The target is bacterial 7,8-dihydroneopterin aldolase: MSRVVLEGLEFHARHGVFESEAALGARFVVDAELHWAFAGIADDLAAAVNYAAVYASIREEVTGERHLLIEVLADRIARRLLREHGRLEAVTVRVHKPFAPLPGVFRDVYAELTLRAGE

The starting binder is an antibody Fv, numbered sequentially along each chain: VH: QVQLVQSGAEVKKPGASVKVSCKASGYTFTKYPINWMRQAPGQGLEWMGWILPSYGVAKYADKFQGRVTFTLDTSISTAYMELSRLRSDDTAVYYCAREGTRIVILYYWGQGTLVTVSS VL: DVVMTQSPLSLPVTLGQPASISCRSSQSVLSSAGVSSLHWYLQKPGQSPQLLIYKASNRLSGVPDRFSGSGSGTDFTLKISRVEAEDVGVYYCMQDLKSPATFGQGTKLEIK

All structures and outcomes here are computed predictions, with no experimental confirmation.

Could you describe how VH V104E, in CDR-H3, fares against the target compared with the starting design? It is predicted to fare worse. The replacement trades a hydrophobic side chain for a negative charge, but neither design can be placed reliably on the target, so contacts cannot explain the drop.

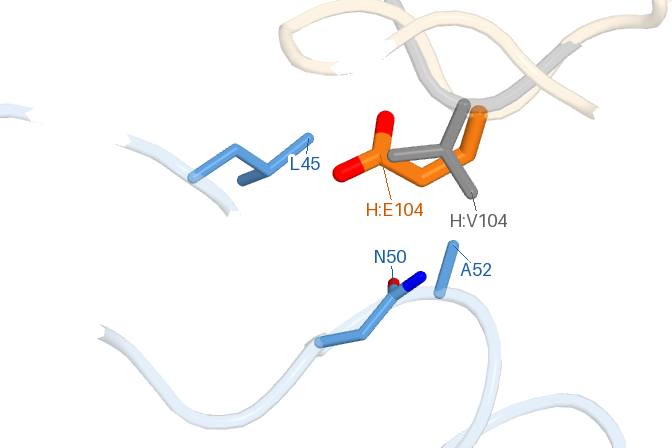
VH V104E near target Leu45, Asn50 and Ala52, with the old binder laid onto the new pose, the old side chain gray, the new one orange and target residues blue. These views use one predicted model apiece and draw its polar contacts as dashes; the text follows the consensus of the predictions, so the two can differ.

Can you tell me whether VH V57F, in CDR-H2, affects binding? It seems to: predicted binding weakens. With either valine or the larger aromatic ring, the binding mode is uncertain and offers no explanation.

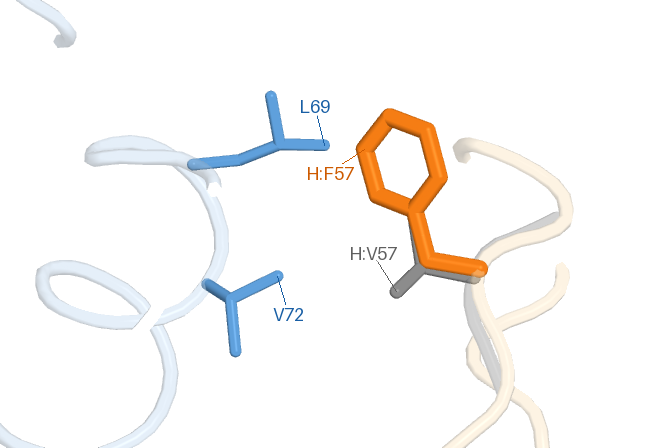
VH V57F with target Leu69 and Val72.

Will VL S31N, in CDR-L1, let the binder engage the target more strongly? No, less strongly, by prediction. A hydroxyl gives way to a larger amide, and there are still no dependable contacts to compare.

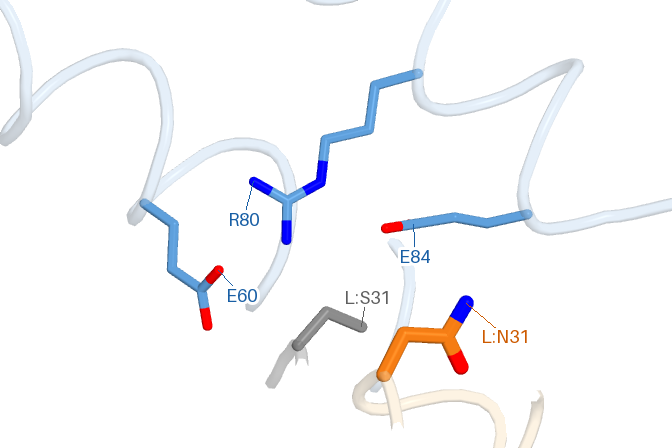
VL S31N with target Glu60, Arg80 and Glu84.

How does VL S31M fare at the same position? It too is predicted to fare worse, again without a reliable pose. Neither a larger polar group nor a long nonpolar one helps, and the starting design remains the running best.

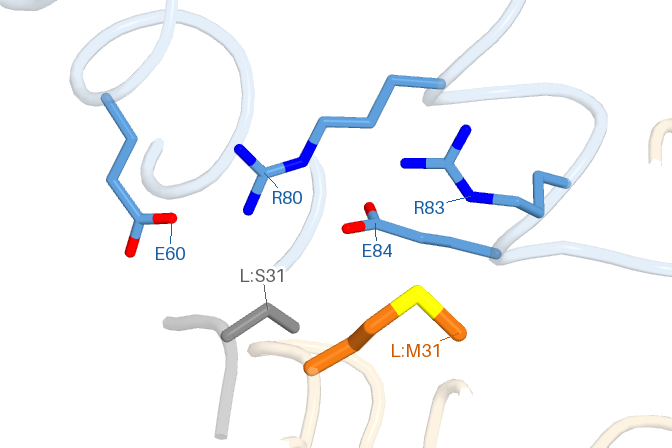
VL S31M with target Glu60, Arg80, Arg83 and Glu84.

Does VL S32A, next along CDR-L1, affect binding? It seems to: predicted binding improves greatly. The binder now takes a definite pose, in which VL Ala32 rests against Ala56 and Glu60 of a target helix and hydrogen-bonds to Glu60 through its backbone. A methyl group plausibly suits this close approach better than a hydroxyl, which is costly to strip of water. This design becomes the running best.

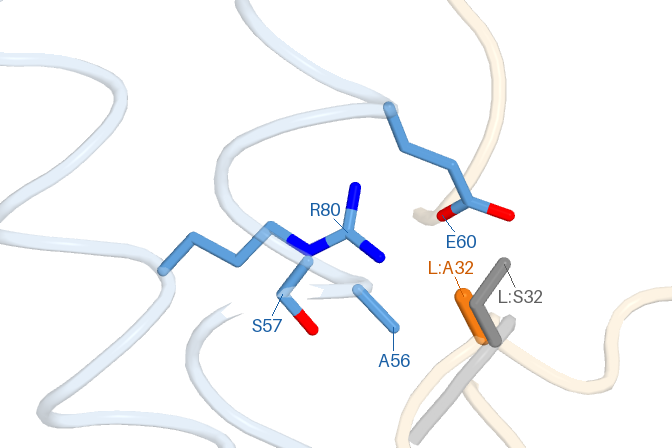
VL S32A with target Ala56, Ser57, Glu60 and Arg80.

Will VH R102Y, in CDR-H3, make the binder engage more strongly? No, it is expected to engage less strongly. The arginine lies against target Ala117 and Gly118. Tyrosine keeps Ala117, trades Gly118 for Leu82 and Gly86, and hydrogen-bonds to the target backbone at Leu88. Meanwhile, VL Val35 loses touch with target Glu84. The new contacts apparently do not repay the losses, so arginine stays.

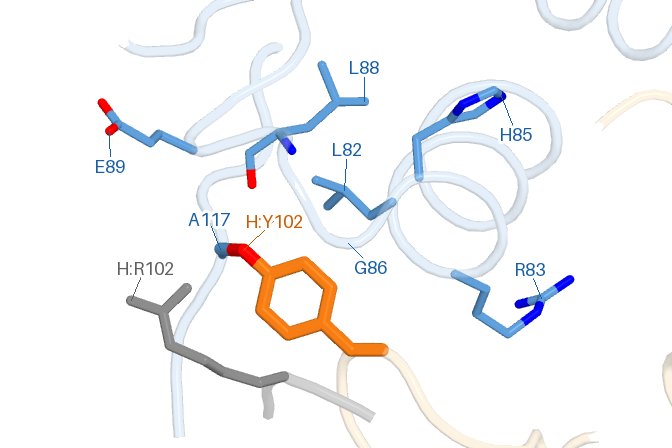
VH R102Y with target Leu82, Gly86, Leu88 and Ala117.

How does VL A32W compare with the running best? It is predicted to fare far worse. Alanine's fit against target Ala56 and Glu60 gives way to an uncertain pose, probably because the bulky indole cannot fit where the loop meets the helix.

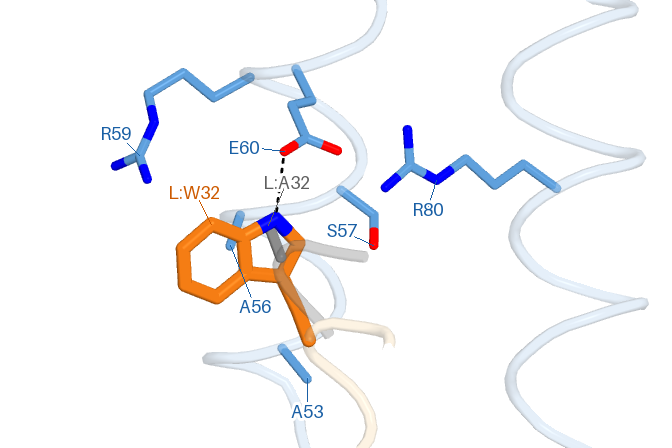
VL A32W with target Ala53, Ala56, Ser57 and Glu60.

Can you tell me whether VH L52Y, in CDR-H2, affects binding? In the prediction, it doesn't appear to. Leucine touches Val72 and Asp75 on a target helix, whereas tyrosine touches Asp75 and Arg76 and hydrogen-bonds to Asp75. VH Tyr55 also gains packing and a hydrogen bond with that aspartate, and VH Val57 reaches target Leu69. However, VH Lys31 loses its salt bridge to target Glu119, and VH Pro33 and Trp50 part from target Arg79 and Arg76, respectively. Gains and losses seem to cancel, and leucine is kept.

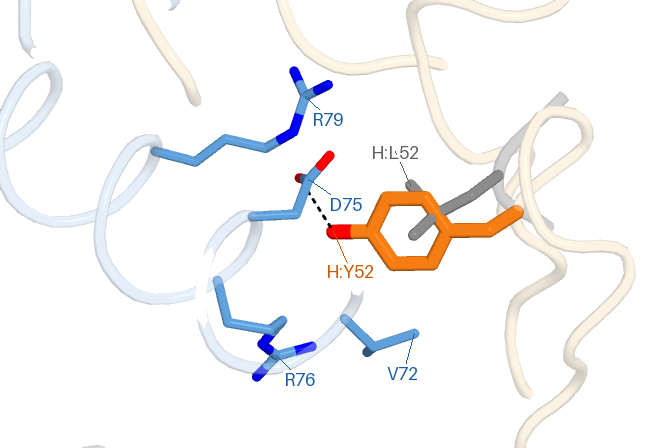
VH L52Y with target Val72, Asp75, Arg76 and Arg79.

Will VH E99G, in CDR-H3, strengthen engagement? No, the modelled engagement is far weaker. Glutamate forms a salt bridge with target Arg79, and with glycine the binder has no dependable pose. Losing the charge pair is a likely cause, though added loop flexibility may contribute.

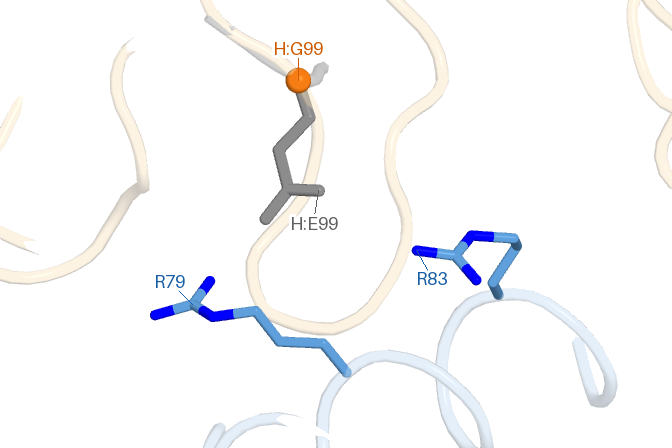
VH E99G laid onto the earlier design's pose, with target Arg79 and Arg83.

How does VH V104F fare against the running best? It is predicted to fare better. Valine contacts target Leu82 and Arg83, with a backbone hydrogen bond to Arg83. Phenylalanine loses that bond but still touches both residues and extends to target Arg79 and Ala117. Its ring probably covers more nonpolar surface, including the arginines' hydrocarbon stems. The replacement is carried forward with VL S32A.

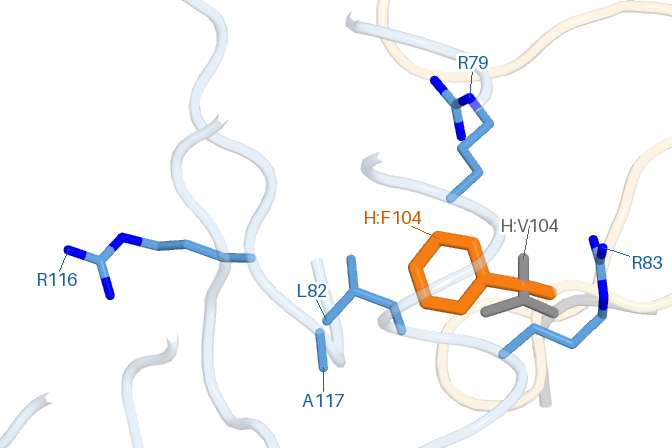
VH V104F with target Arg79, Leu82, Arg83 and Ala117.

Does VL A33L, in CDR-L1, affect binding? It seems to: computed binding weakens sharply. Alanine sits against Ala53 of a target helix, while the leucine design cannot be placed with confidence. Like its neighbour, this position appears to have little spare room.

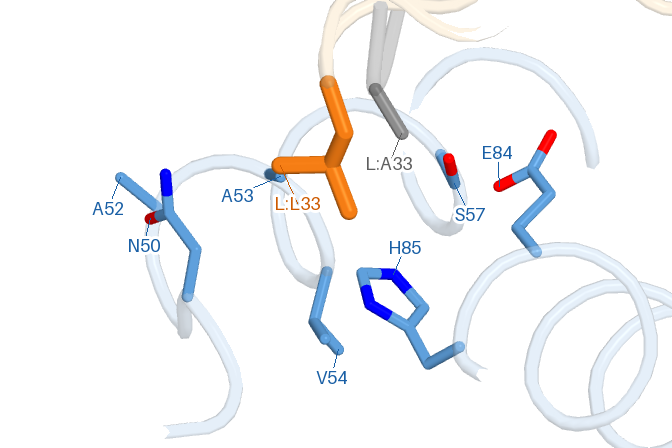
VL A33L laid onto the earlier design's pose, with target Ala53, Val54 and Ser57.

Will VH L52Y strengthen engagement now that VH Phe104 is present? No, the predicted strength is about the same. Tyrosine again adds a hydrogen bond to target Asp75 and gives up leucine's contact with target Val72. This looks like an even trade, and the running best is unchanged.

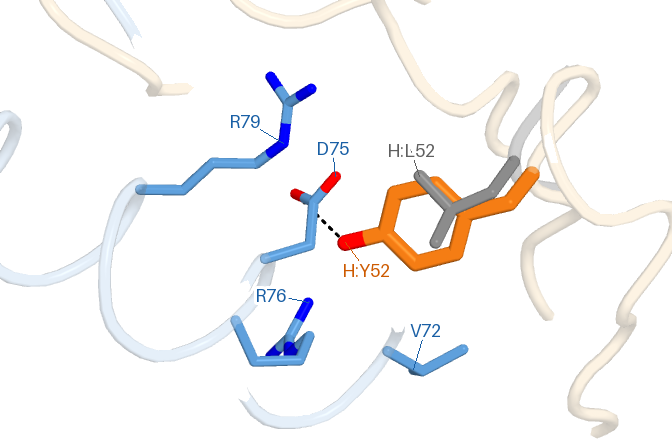
VH L52Y with target Val72, Asp75, Arg76 and Arg79.

Could you describe how VH F104E fares? It is predicted to fare far worse than the running best. The ring's contacts with target Arg79, Leu82, Arg83 and Ala117 give way to an unreliable pose. Although the arginines might seem to invite an acid, this site evidently favors nonpolar bulk, perhaps because a carboxylate is costly to bury beside Leu82.

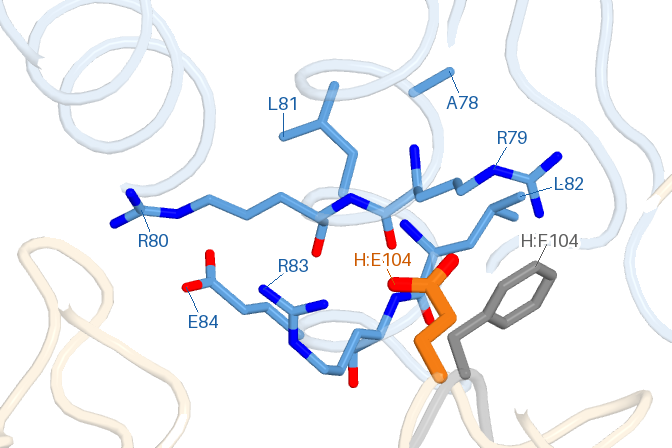
VH F104E laid onto the earlier design's pose, with target Arg79, Leu82 and Arg83.

Can you tell me whether VL A32K affects binding? It seems to: predicted binding weakens greatly. Lysine could in principle pair with target Glu60, yet no clear pose replaces alanine's fit against that residue and Ala56. Together with serine and tryptophan, this suggests that the position needs a side chain both small and nonpolar.

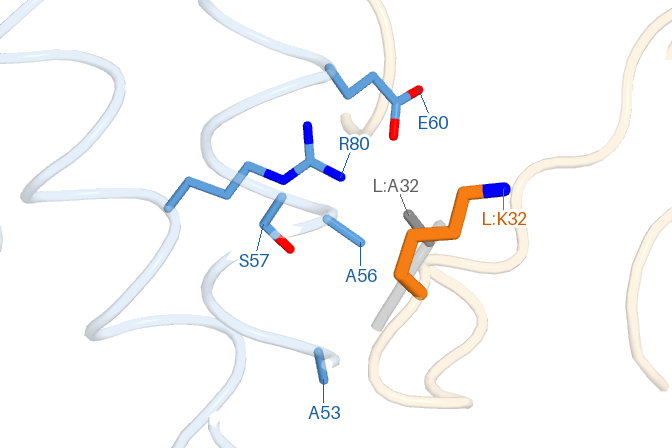
VL A32K with target Ala56, Ser57 and Glu60.

Will VH L52V let the binder engage more strongly? No, less strongly, as modelled. Leucine reaches target Val72 and Asp75, but valine makes no lasting contact. Since tyrosine is tolerated here, valine is probably too short.

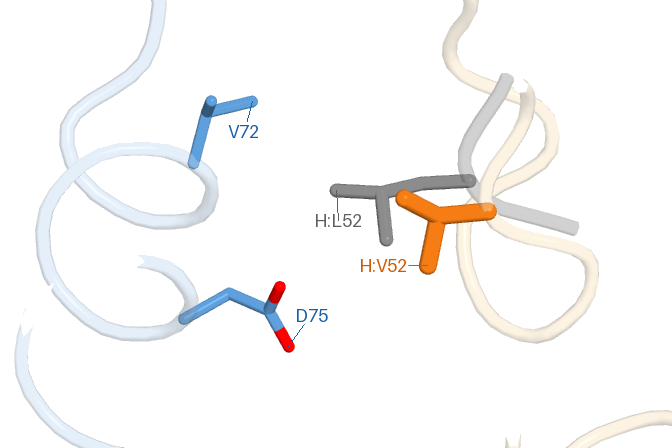
VH L52V with target Val72 and Asp75.

How does VL S37R, in CDR-L1, compare with the running best? It is predicted to fare better. Serine has no consistent partner, whereas arginine lies against target Arg83 and Glu84 and forms a salt bridge with Glu84. Target Arg83 also gains a salt bridge from VH Glu99 and recovers its hydrogen bond with the VH Phe104 backbone. These gains apparently outweigh repulsion between the new arginine and target Arg80 and Arg83, and the replacement is kept.

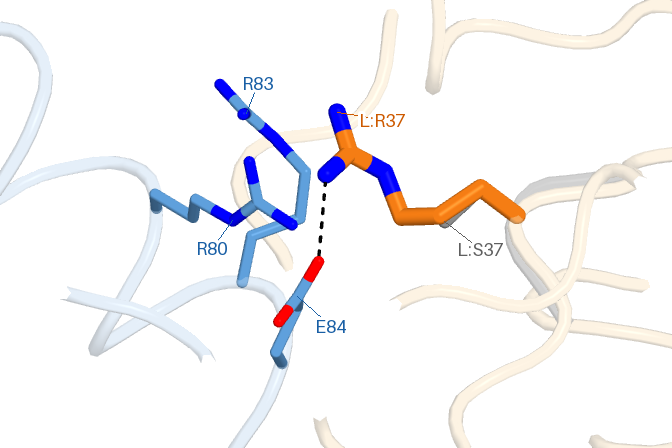
VL S37R with target Arg80, Arg83 and Glu84.

The best design overall is VL S32A + VH V104F + VL S37R, predicted to bind far better than the start, with moderate confidence in its interface: VH: QVQLVQSGAEVKKPGASVKVSCKASGYTFTKYPINWMRQAPGQGLEWMGWILPSYGVAKYADKFQGRVTFTLDTSISTAYMELSRLRSDDTAVYYCAREGTRIFILYYWGQGTLVTVSS VL: DVVMTQSPLSLPVTLGQPASISCRSSQSVLSAAGVSRLHWYLQKPGQSPQLLIYKASNRLSGVPDRFSGSGSGTDFTLKISRVEAEDVGVYYCMQDLKSPATFGQGTKLEIK

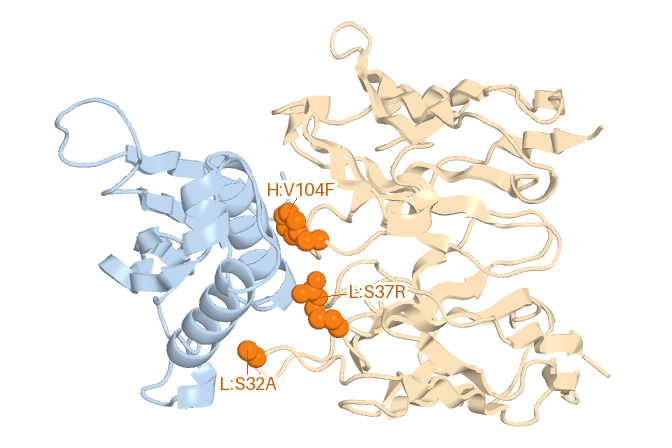
The whole final complex, with the target pale blue, the binder pale orange and side chains that differ from the start as orange spheres.

Against this target, the predictions favor a binder that grips the helix bearing Arg79, Leu82, Arg83 and Glu84 with both charge pairs and nonpolar packing. That means glutamate at VH 99 for the two arginines, a large hydrophobic side chain such as phenylalanine at VH 104, and arginine at VL 37 to reach Glu84. In the final complex, VH Phe104 lies against target Leu82, Arg83, Leu115 and Ala117. Alanines at VL 32 and 33 suit the close approach to target Ala53, Ala56 and Glu60, while VH 52 needs enough length to reach target Asp75, which leucine and tyrosine provide about equally well.

The predictions disfavor bulk at VL 32 or 33, serine at VL 32, glycine at VH 99, an acid at VH 104, valine at VH 52 and tyrosine in place of VH Arg102. An added hydrogen bond or a nearby opposite charge is not enough by itself, and has to be weighed against the contacts a replacement gives up.